How does a small protein grip a surface that mixes acidic and basic side chains with aromatic and aliphatic ones? Charges need suitable partners, while greasy patches need a close fit. That is the problem posed by this site, made of strands and loops, on a DUF402 domain-containing protein from Actinomycetes.

Target sequence: MSPERITVLSRDVPHPGVRAGRVAAFEYDIPEGRYVRPGAGRRQRAFLLLDESAQLCQPVMFKPERAGWWYVDLVDIREQEDTVHVVDHYVDFIVGPPGLPYRILDLHELGEALTSGELTPHQVAHVLAAIQTFADRHLQGKGHHGPQWPDFPPAALGPVRDIAIPRP

The starting design is a 69-residue minibinder with three helices and a C-terminal tail.

Starting sequence: MTLAEAQATYDELKVVAPYMSKRQYFVFLRLDRLVREQGRVTVAGVENALADLDEAQEEDAKDPNAHPQ

Every structure and every change in binding described here is computed, not measured. Mutations are always in the binder, and each variant is made from the running best, initially the starting design.

How does the p.Pro18Glu, p.Ala66Met variant stack up against the running best? Pro18, in helix 1, rests against target Arg11 and Val13, and its backbone hydrogen-bonds to Arg11. Ala66, in the tail, grazes target Phe62.

Result: Far behind it in predicted binding. No reliable binding arrangement emerges. Losing proline's rigid ring may matter, but the two mutations cannot be separated.

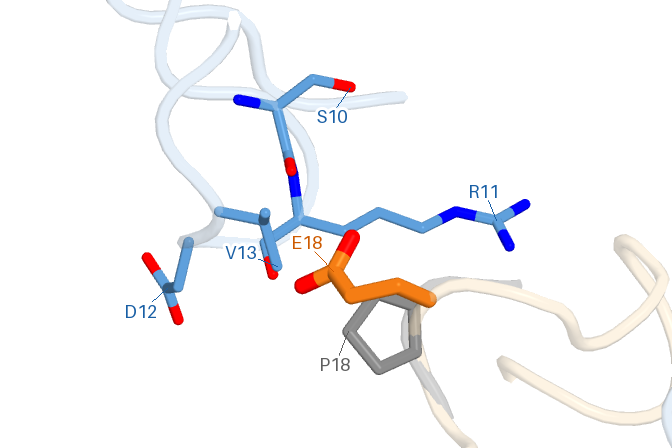
The p.Pro18Glu mutation, laid onto the earlier pose near target Arg11 and Val13, with the old side chain gray, the new one orange and target residues blue. These views use one predicted model apiece and draw its polar contacts as dashes; the text goes by what most predictions agree on, which may be fewer bonds.

Do p.Arg33Tyr and p.Leu53Asp reduce the binder's affinity? Arg33, in helix 2, just brushes target Glu118, while Leu53, in helix 3, lies against target Tyr35.

Result: Yes, predicted affinity drops sharply. The binder's placement becomes uncertain. A charged aspartate plausibly suits Tyr35's ring poorly, though p.Arg33Tyr may share the blame.

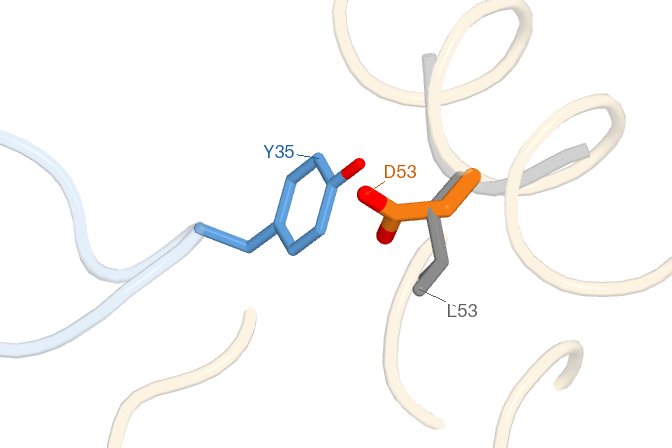
The p.Leu53Asp mutation, laid onto the earlier pose beside target Tyr35.

Is p.Arg30Glu worth making? Arg30, in helix 2, has no consistent contact with the target.

Result: Probably not; binding is predicted to fall steeply, and the complex cannot be modelled with confidence. Direct contacts do not explain this, although the reversed charge could be repelled by target Glu118.

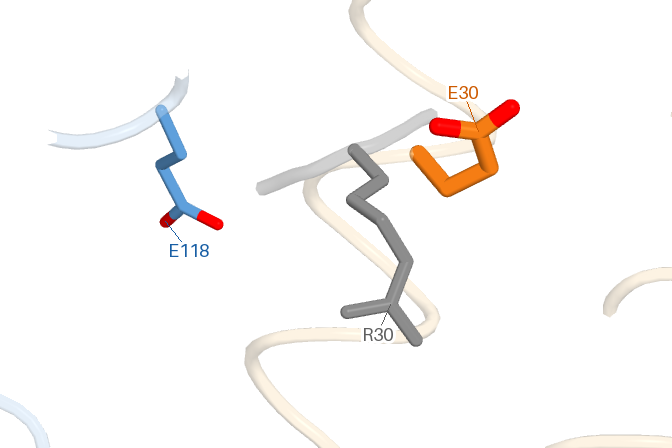
The p.Arg30Glu mutation with target Glu118.

Where does the p.Ala17Val, p.Lys22Arg variant stand against the running best? Ala17, in helix 1, skims target Arg11. Lys22, in helix 2, forms salt bridges with target Asp73, Asp88 and Asp92, and both leans on Tyr90 and hydrogen-bonds to its backbone.

Result: Far behind in predicted binding, with no dependable pose. Arginine keeps the charge, but its broad tip may fit the aspartate cluster badly. Alternatively, the branched valine may disturb helix 1.

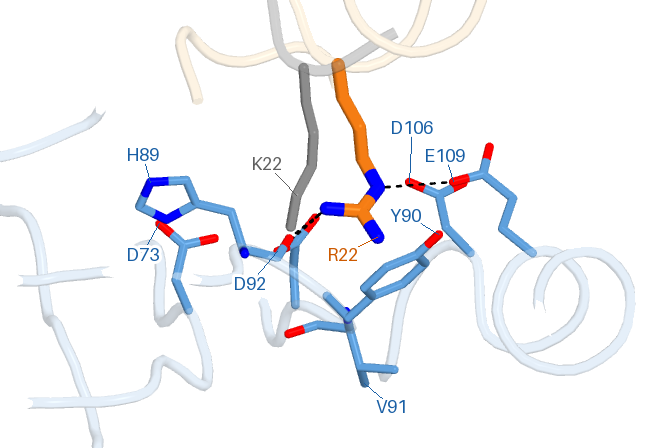
The p.Lys22Arg mutation near target Asp73, Tyr90 and Asp92.

Does p.Lys22Tyr weaken binding? It replaces the same lysine, which pairs with the target's aspartates, this time with no other mutation.

Result: Yes, the predicted loss is large. The binder finds no convincing position. A bulky, neutral ring cannot form salt bridges, which probably leaves the acidic cluster without a partner.

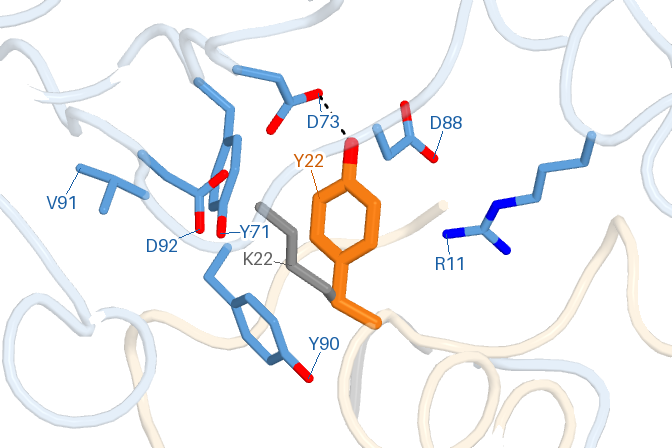
The p.Lys22Tyr mutation among target Asp73, Asp88, Tyr90 and Asp92.

Would p.Tyr19Met pay off? Tyr19, in helix 1, nestles against target Tyr28, Pro31 and Val36.

Result: Probably not; a large fall in binding is expected, and the docking is left unresolved. Methionine is hydrophobic, but its flexible chain seems a poor substitute for a broad, flat ring.

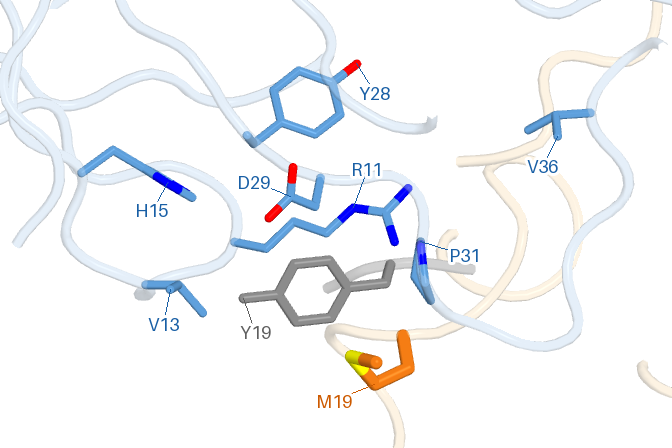
The p.Tyr19Met mutation near target Tyr28, Pro31 and Val36.

How does p.Pro18Gln compare with the running best? Here the proline that meets target Arg11 and Val13 is changed alone.

Result: Behind it in predicted binding. Gln18 keeps the backbone hydrogen bond and the Val13 contact but no longer rests on Arg11, to which binder Ala17 gains a backbone bond. Farther off, binder Asp54 loses its hydrogen bond to target Tyr35, and the tail releases target Leu105 and Met61. Proline's rigidity may help seat the whole binder.

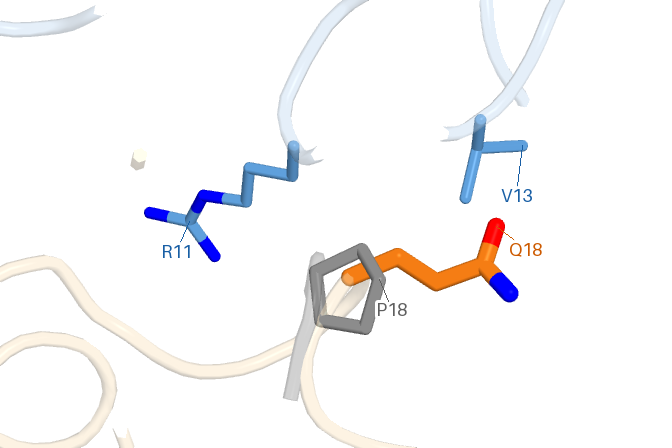
The p.Pro18Gln mutation with target Arg11 and Val13.

Do p.Pro18Tyr and p.Lys22Leu lower affinity? They replace the proline beside target Arg11 and the lysine at the aspartate cluster.

Result: Yes, heavily, according to the prediction. No trustworthy complex appears. Either could be responsible, since leucine offers the aspartates no charge and tyrosine lacks proline's backbone constraint.

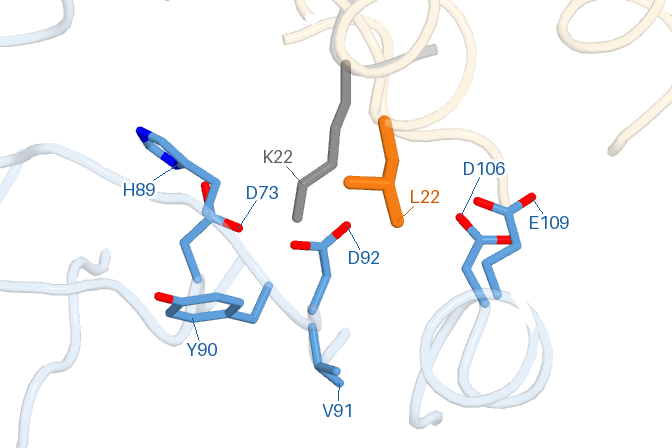
The p.Lys22Leu mutation near target Asp73, Tyr90 and Asp92.

Are p.Arg23Ile and p.Phe26Leu worth making? Both sit in helix 2, where Arg23 makes no lasting target contact and Phe26 leans on target Tyr90.

Result: Probably not; predicted binding falls a long way, and the pose is in doubt. Losing an aromatic ring or a positive charge near this acidic region could each be the cause.

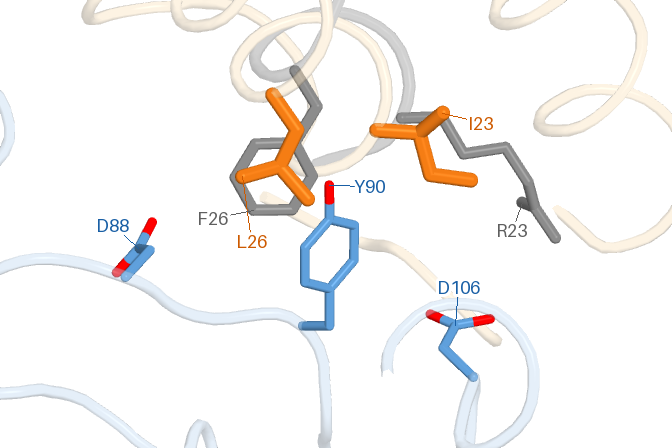
The p.Phe26Leu and p.Arg23Ile mutations near target Asp88, Tyr90 and Asp106.

How does the p.Pro18Glu, p.Asn65Gln variant stack up? Pro18 contacts target Arg11 and Val13. Asn65, in the tail, hydrogen-bonds to target Arg66 and tucks against Ile94 and Leu105.

Result: Far behind the running best in predicted binding, with no settled placement. Glutamine may be too long here, but both variants carrying p.Pro18Glu fare badly, so its own effect is unknown.

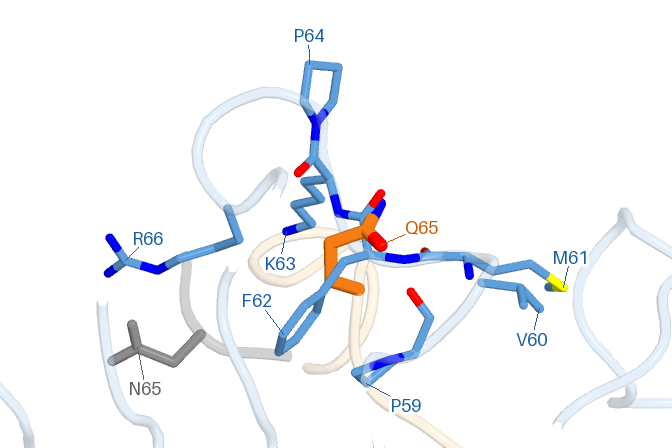
The p.Asn65Gln mutation, laid onto the earlier pose near target Met61, Lys63 and Arg66.

Does p.Tyr19Ile reduce affinity? It replaces the ring that spans target Tyr28, Pro31 and Val36.

Result: Yes, predicted affinity falls. Ile19 retains Pro31 and gains a backbone hydrogen bond to target Arg34, but loses Tyr28 and Val36. Binder Leu13 and Met20 also slip off target Tyr35, and Pro18 no longer rests on Arg11. As with methionine, an aliphatic chain apparently cannot cover this patch.

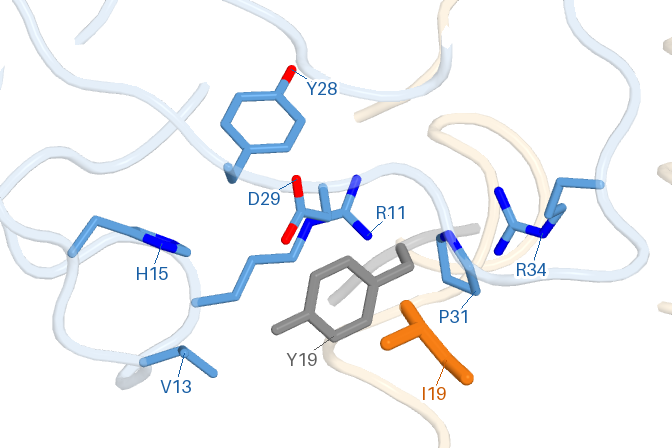
The p.Tyr19Ile mutation near target Tyr28, Pro31 and Arg34.

Is it worth combining p.Glu12Leu and p.Pro68Asn? Glu12, in helix 1, lightly touches target Arg34, and Pro68, in the tail, sits against target Met61.

Result: Probably not; binding is predicted to fall. Leu12 has no stable contact, while Asn68 keeps Met61, reaches Arg34 and bonds through its backbone to target Arg11. The binder shifts, gaining hydrogen bonds from Tyr19 to target Arg34 and from Gln69 to target Ser10. However, binder Leu13, Pro18 and Tyr19 lose their packing against Tyr35, Arg11 and Val36 respectively. The new polar contacts seem not to repay that loss.

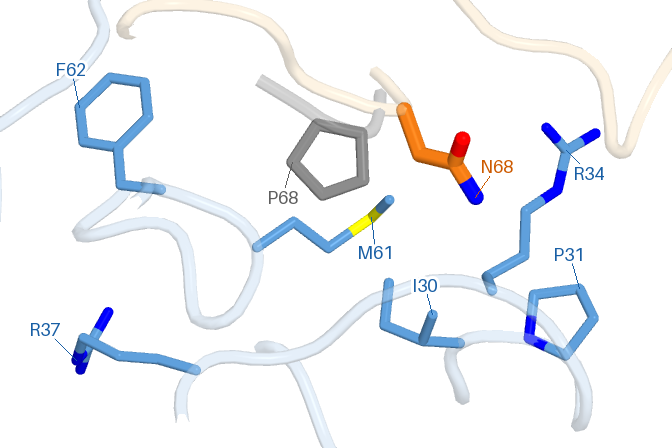
The p.Pro68Asn mutation near target Arg34 and Met61.

How does the p.Val16Leu, p.Gln69Asn variant measure up? Val16, in helix 1, contacts target Val36. The terminal Gln69 lies against target Tyr28 and hydrogen-bonds to it.

Result: Ahead in predicted binding, so it becomes the running best. Leu16 reaches target Gly33 and Arg34 as well as Val36, while Asn69 trades Tyr28 for Ile30. Binder Lys22 loses its Asp88 salt bridge and its hold on Tyr90, bonding instead to the backbone of target His89. Leucine's wider coverage of the loop may explain the gain, but neither mutation is tested alone.

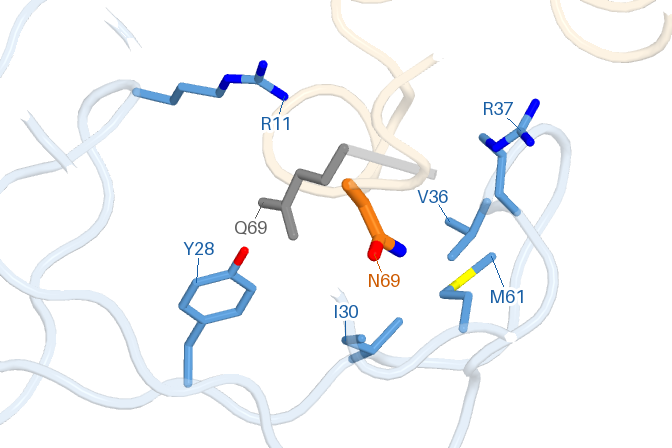
The p.Gln69Asn mutation near target Tyr28 and Ile30.

Do p.Tyr19Val and p.Asn65Trp cost affinity? Tyr19 now contacts target Tyr28 and Pro31, and Asn65 still meets target Arg66, Ile94 and Leu105.

Result: Yes, a great deal in the prediction, which yields no credible pose. Valine repeats the pattern of aliphatic replacements for Tyr19, and tryptophan may also crowd the tail's site.

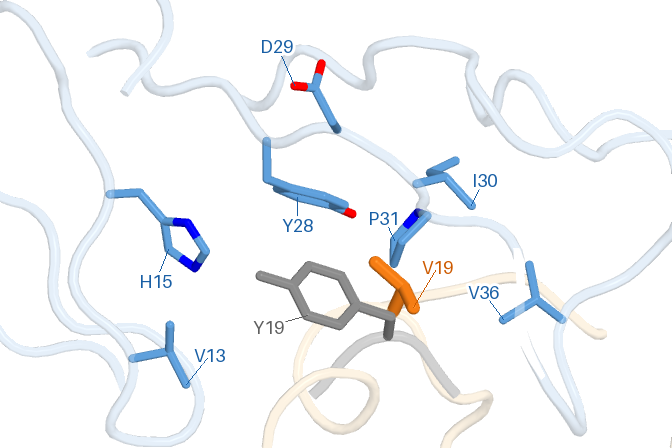
The p.Tyr19Val mutation near target Tyr28, Pro31 and Val36.

Is p.Phe26Tyr worthwhile? It adds a hydroxyl to the helix 2 ring that rests on target Tyr90.

Result: Probably, yes. A gain in binding is predicted, and the mutation is carried forward. Tyr26 makes only glancing contact with target Asp88, and binder Lys22 loses its bond to His89, so the contacts do not account for the gain. A more polar ring may simply suit these acidic surroundings.

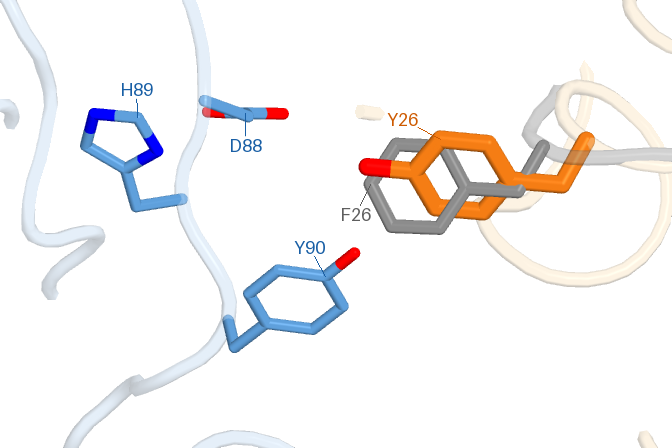
The p.Phe26Tyr mutation near target Asp88, His89 and Tyr90.

Where does p.Gln24Lys stand against the running best? Gln24, in helix 2, lies alongside target Tyr35.

Result: Ahead in predicted binding, and it is kept. Lys24 preserves that contact and adds a hydrogen bond to the backbone of Tyr35, while binder Gln57 also comes to rest against this residue. Lysine's long chain probably lines the ring while its amino group reaches the backbone carbonyl.

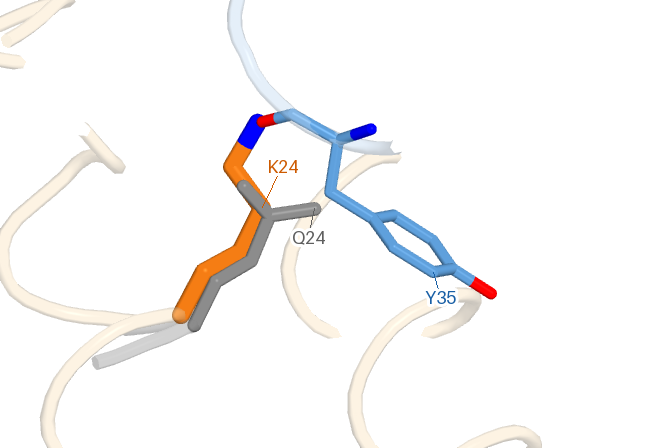
The p.Gln24Lys mutation with target Tyr35.

Does p.Glu12Lys reduce affinity? In the running best, Glu12 now lies against target Arg34 and forms a salt bridge with it.

Result: Yes, predicted affinity plunges. Lys12 holds no regular contact, binder Leu16 loses Arg34, and binder Gln57 leaves Tyr35. Replacing attraction with repulsion probably loosens the grip on this loop, consistent with the earlier loss in the variant carrying p.Glu12Leu.

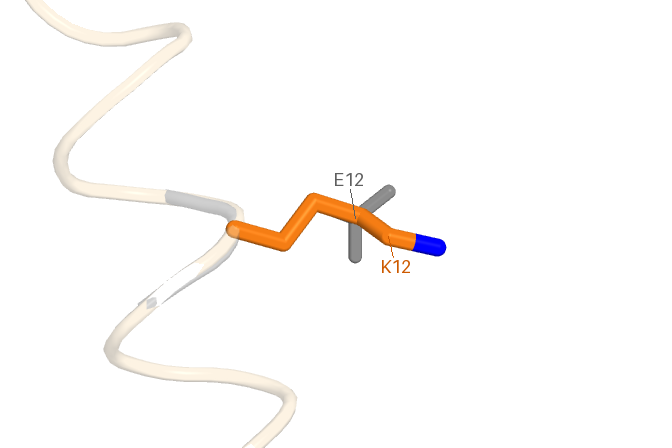
The p.Glu12Lys mutation, with the old binder laid onto the new pose and no target residue close enough to draw.

Would p.Tyr25Thr be worth it? Tyr25, in helix 2, presses against target Arg11.

Result: Probably not; binding is predicted to fall. Thr25 only skims Arg11. An aromatic face is a good partner for arginine, and threonine is probably too short to stand in.

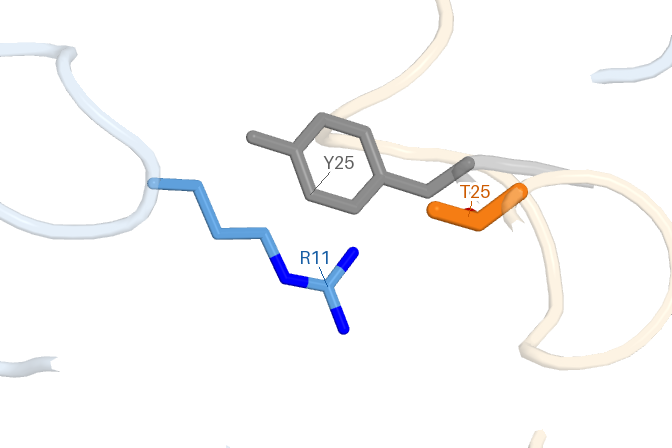
The p.Tyr25Thr mutation with target Arg11.

The overall best carries p.Val16Leu, p.Gln24Lys, p.Phe26Tyr and p.Gln69Asn. Its predicted binding is far better than the starting design's, and its interface is modelled with confidence.

Final sequence: MTLAEAQATYDELKVLAPYMSKRKYYVFLRLDRLVREQGRVTVAGVENALADLDEAQEEDAKDPNAHPN

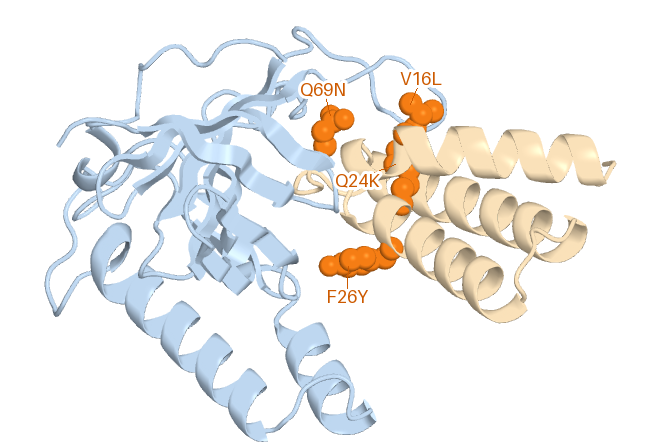
The final complex, with the target pale blue, the binder pale orange and side chains that differ from the start as orange spheres.

What does this target want from a binder? The predictions favor a close wrap around its loop from Pro31 to Val36. Target Tyr35 is enclosed by binder Leu13, Met20, Leu50, Leu53 and Gln57, with hydrogen bonds from Lys24 and Asp54. The same loop favors an acidic residue at binder position 12 facing Arg34, and an aromatic ring at 19, which also covers target Tyr28. Leucine at 16 fits too, though its benefit is seen only together with Asn69.

Around target Arg11, the predictions favor proline at binder position 18 and tyrosine at 25. They favor lysine at 22 for target Asp73 and Asp92, with tyrosine nearby at 26. The binder's tail adds backbone bonds to target Lys63 and a hydrogen bond from Asn65 to target Arg66, though no tail mutation is tested alone.

The predictions argue against replacing Pro18 or Lys22, swapping Tyr19 or Tyr25 for smaller, non-aromatic side chains, and reversing the charge of Glu12 or Arg30, even though Arg30 has no steady partner on the target.